Engineer: The site mixes aromatic and aliphatic side chains with charged loops, so a binder has to cover greasy surface without stranding polar groups. The target is a bacterial PD(D/E)XK endonuclease domain-containing protein, and the binder is a nanobody, numbered sequentially along its chain.

Target: MGLTGEYAVASELCKRGYYAQLTLGNHKKTDLIVEYPLTESERRLFRVSVKSKTGRTWPKVTGIWEKGDLLVFVDFHKKLDDERPDFYVLNVKAWKKVARALQKTKNNGAKIDTTNTLHWEGWYGCSVGVEDVKHCKDSWPNERLRARRHKSRQLD

Starting nanobody: QVKLEESGGGLVQAGGSLRLSCAASERTYGPGAFAWFRQAPGAEREFVAVIDDFFEFEYYADSVKGRFTISRDNAKVTVYLQMNNLKREDTAVYFCAVQRRVRTVNRPPNYDYWGQGTQVTVSS

This is the structural model for those sequences.
Amino acid sequence: MGLTGEYAVASELCKRGYYAQLTLGNHKKTDLIVEYPLTESERRLFRVSVKSKTGRTWPKVTGIWEKGDLLVFVDFHKKLDDERPDFYVLNVKAWKKVARALQKTKNNGAKIDTTNTLHWEGWYGCSVGVEDVKHCKDSWPNERLRARRHKSRQLD
Amino acid sequence: QVKLEESGGGLVQAGGSLRLSCAASERTYGPGAFAWFRQAPGAEREFVAVIDDFFEFEYYADSVKGRFTISRDNAKVTVYLQMNNLKREDTAVYFCAVQRRVRTVNRPPNYDYWGQGTQVTVSS
């Protein structure tokens, strides 16, 4: 399911005009690279981490810390094959807020390190639920607002 | 359709400062980039600075690095250009522009909406 989520995220980013490519899995938690074009000969690369779930929570989530990093949660829970997953899109600023909120809610002495990852004795990373990130649903860059329904004198 | 309106231009002595503002007529969700360009008399329109709020990213032309700062308010309605240590060669009409789909940031044809411009004149 992890690879499925990575392709789904790449598709959404490419649709919005970004070059998004899957990494070869050589390192770490970076699942995609986004190329941000600056000039003909200059571009900036940003890292994207993708977490997918088919159950109720995303387990053992670690943070993002460098400007431009994205963390995208993909929810396949109770989705039929003809349904799209739900996406929750966070930059570093948004993840910091979620991590701080989780730290307070856990009330277990969890600390947040320089990667914005919750940890405590014998445990690194945290469980994330939809409720923790629902405010970031579909928060893609360049997202257009859903058009207001066009009202007319005739009823639909 | 987005309408952009610049303000804050004027006459300033060399070494002085100005702050330009660009107000958007409507809130756009997750715009790719907001940029400032300028056009001096007899010259082509040139890139000054760009901000992408989502990636928390700013980029500047070499000629203005360290002197100019692009920023955006929390409501993402207004983009600013703080211009410090102004020089005579900064004299130009300054335009704000919006790129709704990310493309190379220094090319005027890649921008979808433009303001009408505000004049900045730096006297020696």
């Amino acid at each position: 399911m992890g690879l499925t989520g990575e392709y789904a995220v790449a598709s959404e980013l490419c649709k919005r005009g970004y070059y998004a490519q899957l990494t070869l899995g050589n390192h770490k938690k970076t699942d995609l690279i986004v190329e941000y074009p600056l000039t003909e000969s200059e571009r900036r690369l940003f890292r994207v981490s993708v977490k997918s779930k088919t159950g109720r929570t995303w387990p053992k989530v670690t943070g993002i810390w460098e400007k431009g990093d994205l963390l995208v949660f993909v929810d396949f829970h109770k989705k039929l094959d003809d349904e799209r997953p739900d996406f929750y899109v966070l930059n570093v600023k948004a993840w910091k807020k979620v991590a701080r909120a989780l730290q307070k809610t856990k009330n277990n002495g969890a600390k947040i390190d320089t990667t914005n990852t919750l940890h405590w004795e014998g445990w690194y990373g945290c469980s994330v639920g939809v409720e923790d990130v629902k405010h970031c649903k579909d928060s893609w860059p360049n997202e257009r607002l859903r058009a207001r329904r066009h009202k007319s004198r005739q009823l639909d | 359709q987005v309408k952009l309106e610049e303000s804050g231009g004027g006459l300033v002595q060399a070494g002085g400062s100005l702050r330009l503002s660009c107000a958007a007529s409507e809130r756009t969700y997750g715009p790719g980039a907001f940029a400032w360009f300028r056009q001096a008399p007899g010259a082509e329109r040139e890139f000054v600075a760009v901000i992408d709020d989502f990636f928390e990213f700013e980029y500047y032309a070499d000629s203005v690095k360290g002197r100019f700062t692009i920023s955006r308010d929390n409501a993402k309605v207004t983009v600013y250009l703080q211009m410090n240590n102004l020089k005579r060669e900064d004299t130009a009409v300054y335009f704000c522009a919006v790129q709704r789909r990310v493309r190379t940031v220094n090319r005027p044809p890649n921008y979808d909406y433009w303001g009408q411009g505000t004049q900045v004149t730096v006297s020696s």

Analyst: All structures and binding changes here are computed, not measured in the lab. Initially, the binder's CDR2 lies against target Tyr36, Phe46 and Leu70, CDR3 follows the target strand around Leu38, and CDR1 meets the loop at target Asn142.

Engineer: Is binding to the target enhanced by the F57L variant?

Analyst: Yes, it is predicted to be enhanced, and F57L becomes the baseline. In CDR2, leucine rests against the same target residues as phenylalanine: Tyr36, Leu38, Arg44 and Phe46. Apparently this patch needs no ring. Binder Arg101 also gains a hydrogen bond to the backbone of target Lys15, though the local contacts don't explain the improvement.

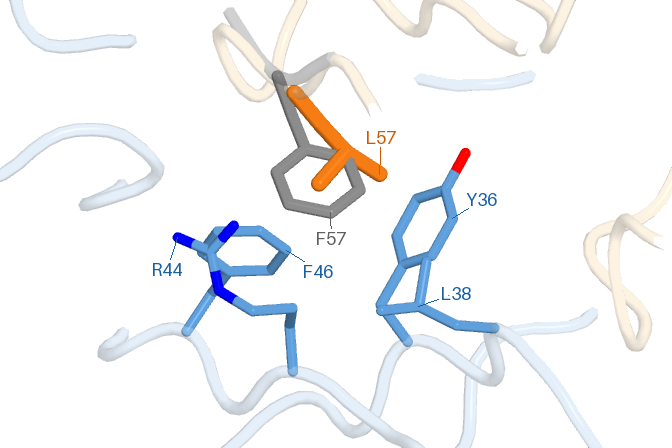
F57L beside target Tyr36, Leu38, Arg44 and Phe46, with the old side chain gray, the new one orange and target residues blue. Dashes in these pictures mark polar contacts in a single prediction; the text counts only contacts that most of the models share.

Engineer: Is G32D something I'd regret ordering, binding-wise?

Analyst: Not really; predicted binding is unchanged, so the baseline stays. Glycine at this CDR1 position only grazes target Asn142, and aspartate does the same, its carboxylate finding no partner.

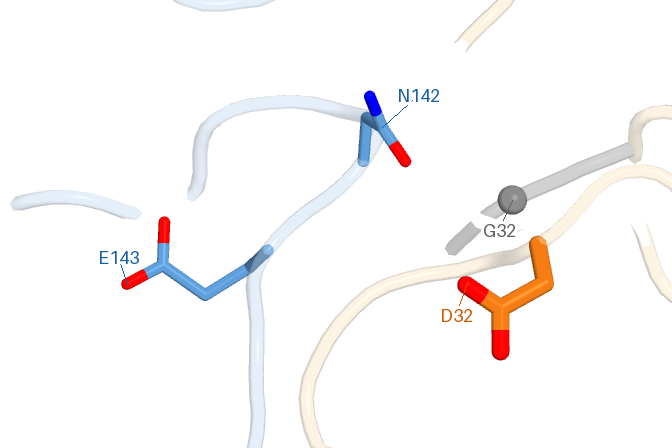
G32D with target Asn142 and Glu143.

Engineer: Can the Y29I variant out-bind the baseline?

Analyst: No, it ties in the prediction and isn't kept. Tyr29 in CDR1 brushes target Leu145, while isoleucine brushes target Arg144. Neither is well buried, which may be why it matters little.

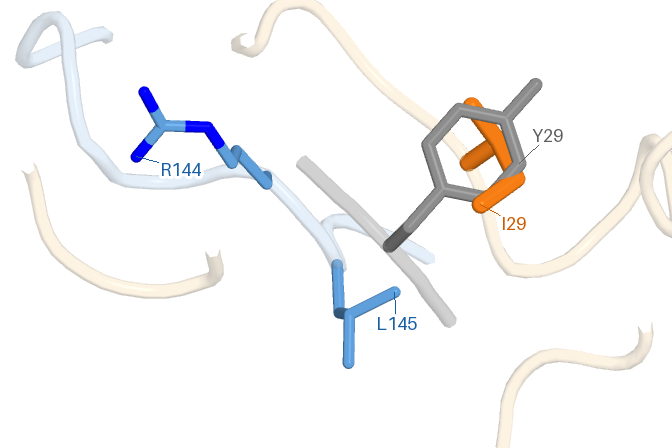
Y29I with target Arg144 and Leu145.

Engineer: I'm worried G30A+G32A+D52T+Y59E might wreck binding. Should I be?

Analyst: Yes, binding is predicted to worsen sharply, and the pose shifts. In CDR2, Thr52 lacks aspartate's hydrogen bond to target Tyr36. Tyr59 covered target Leu38 and Thr39 and hydrogen-bonded to Glu42; glutamate pairs with target Arg44 but puts negative charge beside Glu42. The CDR1 alanines make only glancing contact. The CDR2 changes look costly, though neither is isolated.

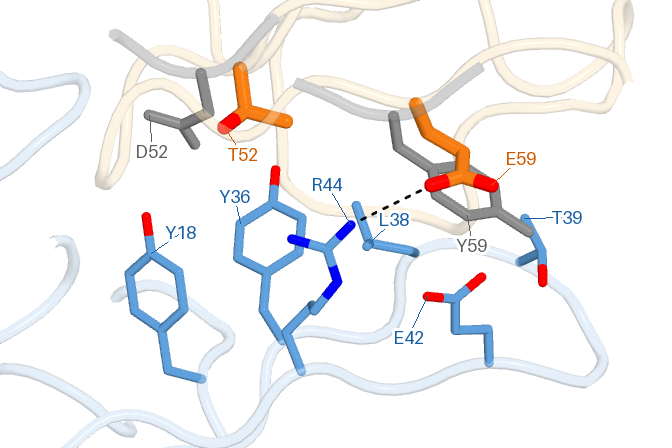
Y59E and D52T with target Tyr36, Leu38, Glu42 and Arg44.

Engineer: Is T28W+G30A+F55H+V102G harmful or helpful to the complex?

Analyst: Harmful, by the prediction. Phe55 in CDR2 nestles among target Tyr18, Tyr36, Phe46, Gly68, Leu70 and Pro141. Histidine hydrogen-bonds to Tyr18 but gives up Leu70 and Pro141. In CDR3, Gly102 loses valine's packing against target Tyr18, Tyr36 and Pro37, while binder Trp28 trades target Leu145 for Ala147. Lost nonpolar contact is a plausible cause.

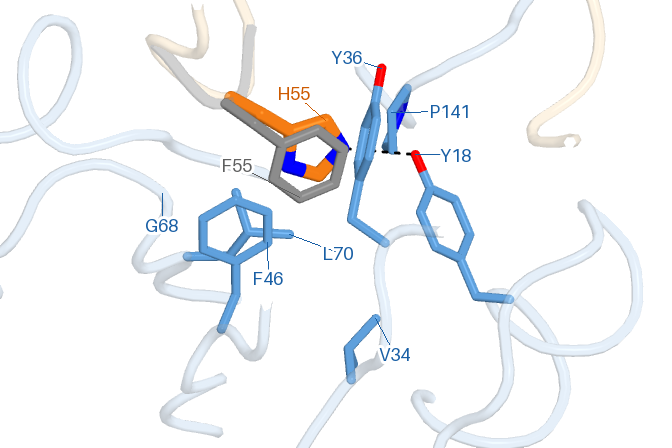
F55H among target Tyr18, Tyr36, Phe46, Leu70 and Pro141.

Engineer: Is binding enhanced by the G30R+G32D variant?

Analyst: Yes, the prediction improves, and both carry forward. Where the glycines hardly reached the target, Arg30 lies against target Leu145 and Asp32 hydrogen-bonds to the backbone of target Asn142. G32D alone was neutral, so the gain seems to need Arg30, by itself or with the aspartate.

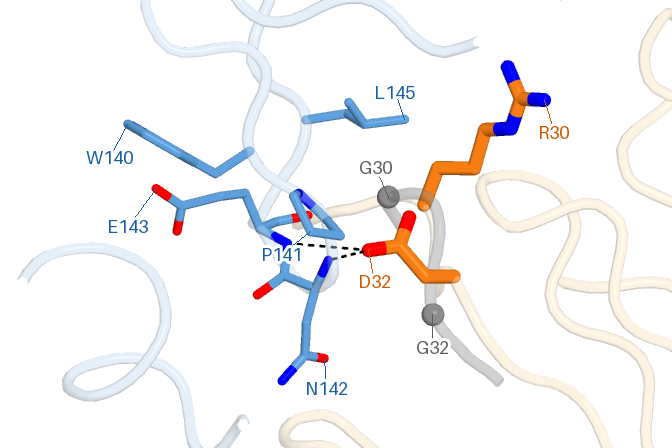
G30R and G32D near target Asn142 and Leu145, with the old binder laid onto the new pose.

Engineer: Would I regret ordering R30L+A33T+F54T+T104V?

Analyst: No, it improves predicted binding and becomes the baseline. Leu30 forms a backbone hydrogen bond with target Arg144 and leans on Arg146. Thr54 loses phenylalanine's contact with target Val89 but keeps Leu70, Pro141 and the bond to Asn91. Binder Val104 retains target Thr39 but not Leu38, and binder Thr33 stays peripheral. CDR1 may fit better, but no single substitution can take the credit.

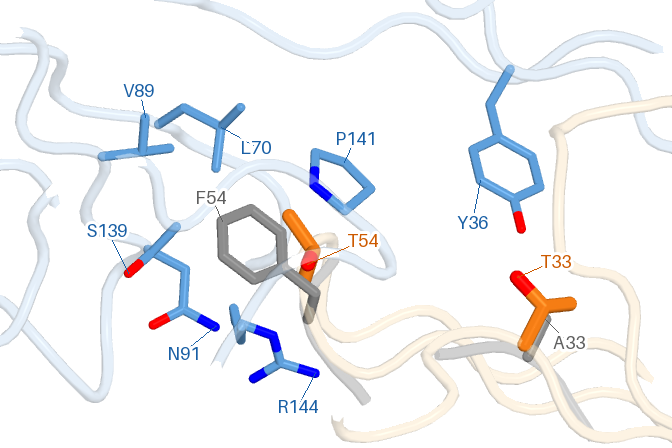
F54T and A33T with target Tyr36, Leu70, Val89, Asn91 and Pro141.

Engineer: Can F55L+R100K+R103I+V105A out-bind the baseline?

Analyst: No, it is predicted to fall far short, with no reliable binding arrangement. That leaves only the old contacts to reason from. Phe55 filled the target's aromatic pocket, and in CDR3, Val105 gripped target Leu38, Arg100 bonded through its backbone to target Asn142, and Arg103 was marginal. Shrinking two hydrophobic contacts together may be too much.

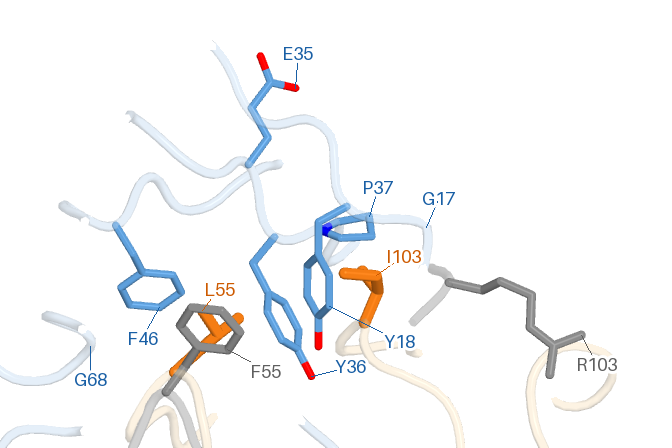
F55L and R103I near target Tyr18, Tyr36, Pro37 and Phe46, with the variant laid onto the earlier pose.

Engineer: Should I worry that T28F+D32H+N106R+R107Y might wreck binding?

Analyst: Yes, predicted binding is much worse, in a shifted pose. By now binder Asp32 forms a salt bridge with target Arg144, and binder Arg107 another with target Glu40. Histidine and tyrosine preserve neither. Phe28 also loses threonine's backbone bond to target Arg146. Arg106 gains one to target Leu38, which apparently cannot compensate.

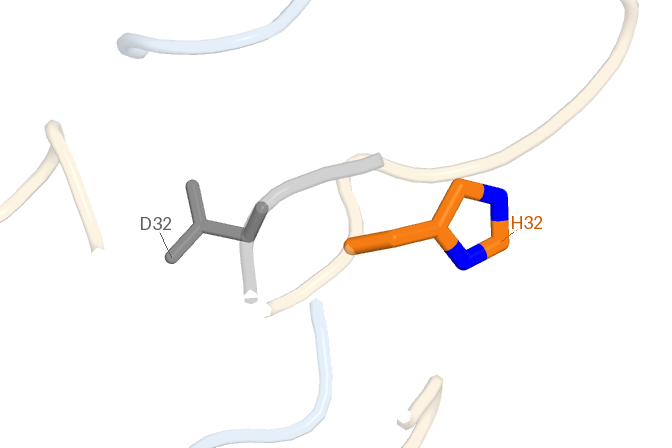
D32H, with the old binder laid onto the new pose and no target residue drawn.

Engineer: Is F55L+E56F+Y59S+Q99G harmful or helpful?

Analyst: Very harmful in the prediction, which yields no trustworthy complex. Besides Phe55, it removes binder Glu56, which lay against target Lys67 and Lys93, and Tyr59, whose reach to target Glu42 serine is unlikely to match. Binder Gln99 had little contact. I suspect the combined damage to CDR2.

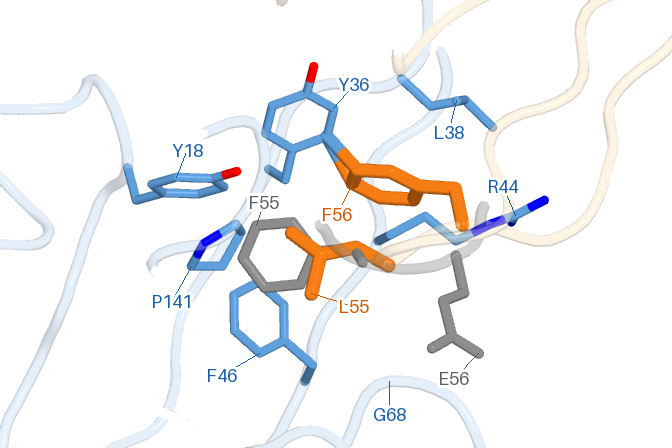
F55L and E56F with target Tyr18, Tyr36, Arg44 and Phe46.

Engineer: Is binding enhanced by the L30R+N106T variant?

Analyst: No, predicted binding is essentially unaltered, and the baseline stands. Arg30 gives up leucine's contacts with target Arg144 and Arg146 and just skims Glu143. In CDR3, Asn106 rested on target Thr39, whereas threonine hydrogen-bonds to the backbone of target Leu38. A loss in one loop may offset a gain in the other.

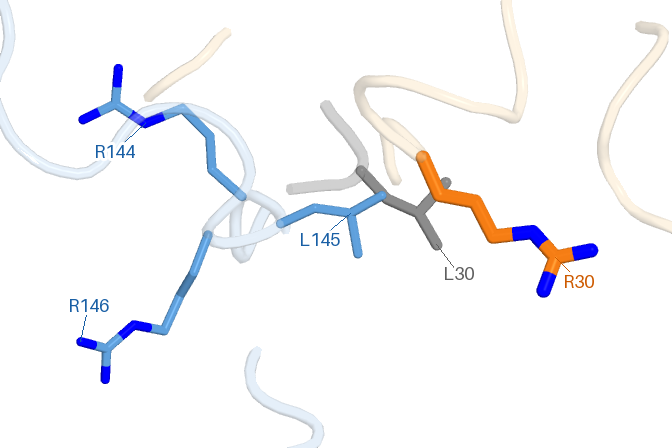
L30R with target Arg144, Leu145 and Arg146.

Engineer: Is D52Y+V104S an order I'd regret?

Analyst: Probably; predicted binding gets far worse. Tyr52 still touches target Tyr36 but loses aspartate's hydrogen bond, and binder Phe55 loses contact with target Val34 and Tyr36. Ser104 keeps target Thr39 and adds a bond to the Glu40 backbone. The bulky tyrosine may disturb CDR2, though the serine isn't cleared.

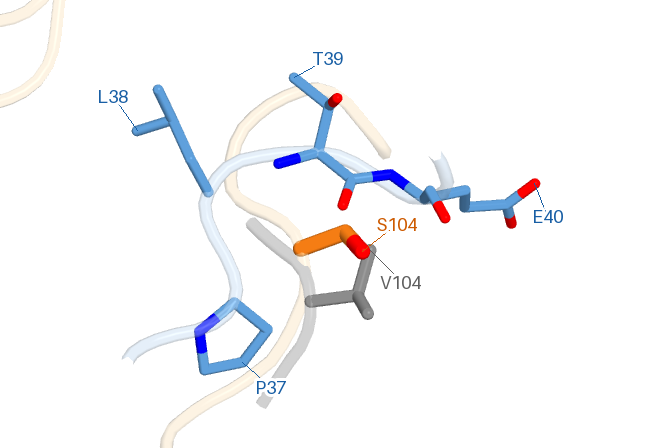
V104S with target Pro37, Leu38, Thr39 and Glu40.

Engineer: Can Y29H+L57H+R100H+V105P out-bind the baseline?

Analyst: No, it falls well short in the prediction. Proline has no amide hydrogen, and Pro105 loses valine's backbone bond with target Leu38. His100 loses the bond to target Asn142, and His29 moves from target Glu143 and Leu145 to Arg144. His57 keeps leucine's packing and adds a hydrogen bond to target Arg44. The broken backbone bonds may outweigh that addition.

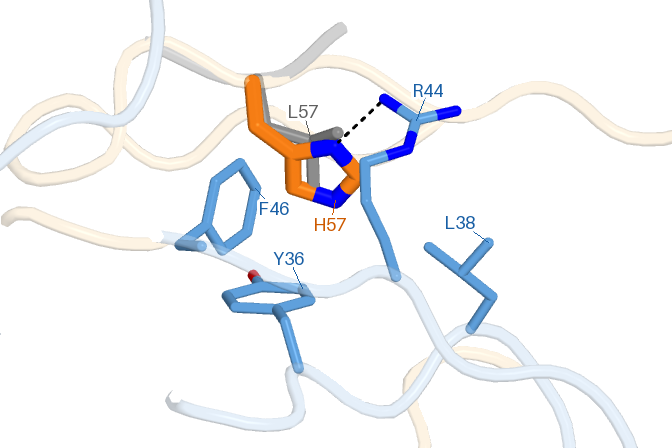
L57H with target Tyr36, Leu38, Arg44 and Phe46.

Engineer: I'm worried V102P+N106T might wreck binding. Should I be?

Analyst: No, it is predicted to enhance it, and both join the baseline. Pro102 keeps valine's contact with target Gly17 and Tyr18 but releases Tyr36 and Pro37, which binder Val105 now engages. Thr106 again bonds to the backbone of target Leu38. Those Val105 and Thr106 contacts also appeared with L30R+N106T, so they probably follow from the threonine. Proline may stiffen the loop, but its share is unknown.

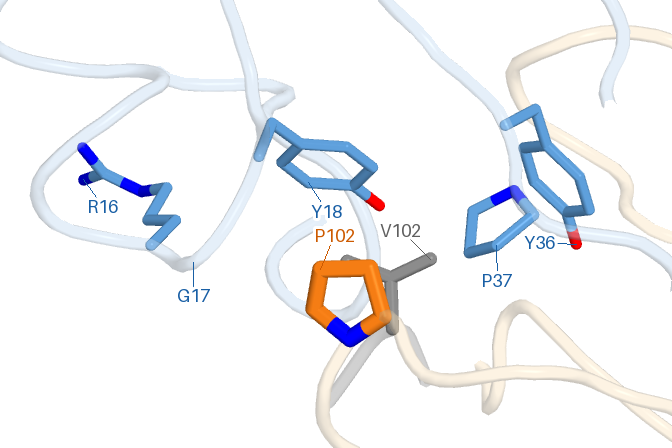
V102P with target Gly17, Tyr18, Tyr36 and Pro37.

Engineer: Is T28W+L30D+F55Q+E56Y harmful or helpful?

Analyst: Severely harmful, as modelled; no dependable pose emerges. Binder Thr28 and Leu30 held target Arg146 and Arg144 through backbone bonds, and binder Glu56 met target Asn91, Val92 and Lys93. Polar glutamine seems a poor replacement for Phe55 in a greasy pocket, but any of these could contribute.

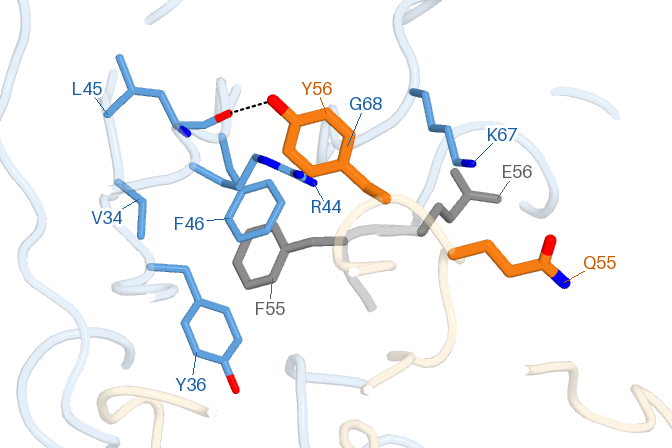
E56Y and F55Q near target Val34, Tyr36, Phe46 and Lys67.

Engineer: Is binding enhanced by the Y29W+D53T+E56V+P102W variant?

Analyst: No, predicted binding is greatly diminished, and the placement is too uncertain to read new contacts. Binder Asp53 had a salt bridge with target Arg144, and Glu56 sat beside target Lys93; both charges go. Tryptophans might also crowd the spots where Tyr29 met target Leu145 and Pro102 met target Tyr18.

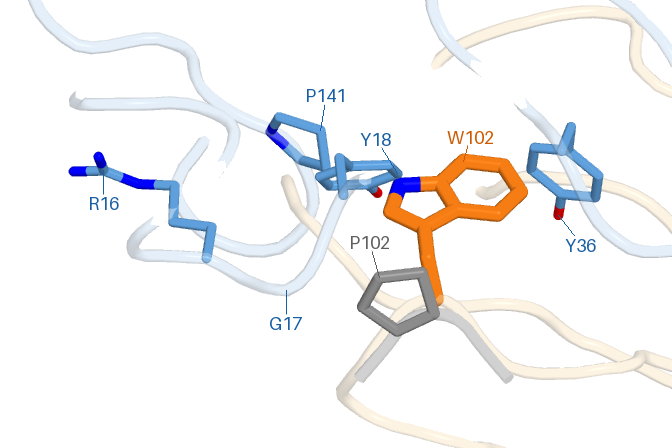
P102W near target Arg16, Gly17 and Tyr18, with the variant laid onto the earlier pose.

Engineer: Would I regret ordering E26Q+R27Y?

Analyst: Not really; computed binding is about the same, so the baseline remains. Gln26 loses glutamate's backbone bond to target Arg146, and Tyr27 grazes that residue as arginine did. Elsewhere, binder Asp53 gains a salt bridge with target Lys93. This edge of CDR1 seems tolerant.

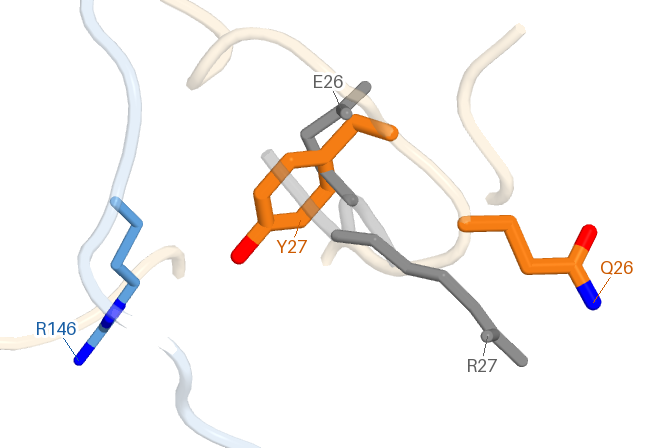
R27Y and E26Q near target Arg146, with the old binder laid onto the new pose.

Engineer: Can T54I+F55L out-bind the baseline?

Analyst: No, it falls short in the prediction. Ile54 packs against target Trp140, Pro141 and Arg144 but cannot make threonine's side-chain hydrogen bond to Arg144. Leu55 stays in the pocket yet loses target Val34 and the backbone bond with Gly68, while binder Asp52 lets go of target Tyr36. Leucine may underfill the pocket, although the isoleucine could share the blame.

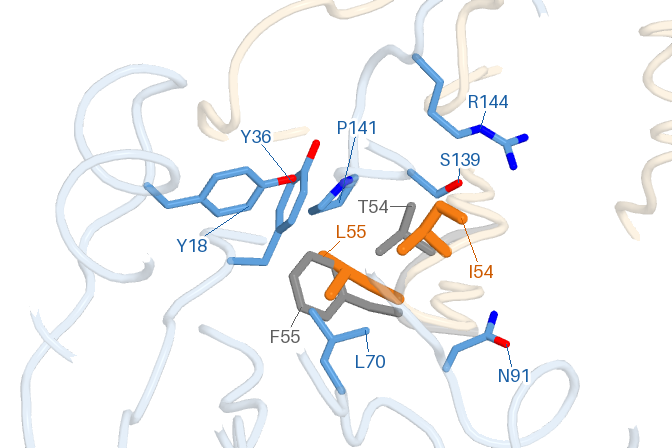
F55L and T54I with target Tyr18, Tyr36, Leu70, Pro141 and Arg144.

Engineer: Which design comes out best overall?

Analyst: The one carrying G30L+G32D+A33T+F54T+F57L+V102P+T104V+N106T. It is predicted to bind far better than the start, with a confidently modelled interface.

Final nanobody: QVKLEESGGGLVQAGGSLRLSCAASERTYLPDTFAWFRQAPGAEREFVAVIDDTFELEYYADSVKGRFTISRDNAKVTVYLQMNNLKREDTAVYFCAVQRRPRVVTRPPNYDYWGQGTQVTVSS

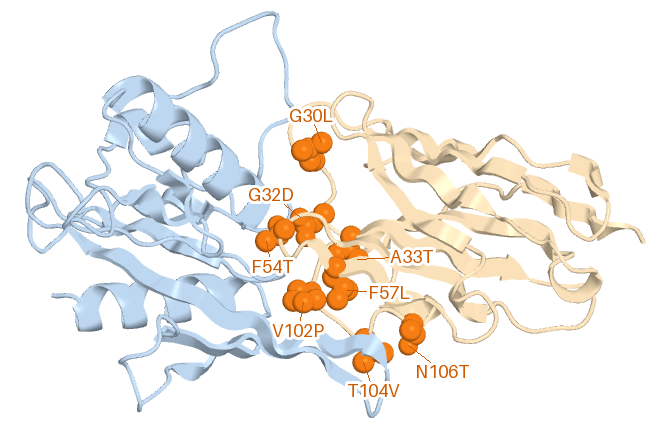
The final complex, with the target pale blue, the binder pale orange and side chains that differ from the start as orange spheres.

Engineer: So what does this target want from a binder?

Analyst: The predictions favor a hydrophobic CDR2 center: Phe55 in the pocket around target Tyr18, Tyr36, Phe46 and Leu70, with leucine at binder position 57. Every variant replacing Phe55 fares worse, though always with other substitutions present. Alongside, they favor Asp52 bonding to target Tyr36 and Tyr59 reaching target Glu42.

Around that center, they favor complementary charges: binder Asp32 and Asp53 at target Arg144, Glu56 near target Lys93, and Arg107 at target Glu40. They also favor backbone pairing on both flanks, with binder Leu30 against target Arg144, and Val105 and Thr106 along target Pro37 and Leu38, next to a compact Pro102 on target Tyr18.

Since most substitutions come in groups, the warnings are inferences: avoid smaller or polar side chains at binder position 55, bulk at 52, an acid at 59, proline at 105, and stripping away the salt bridges.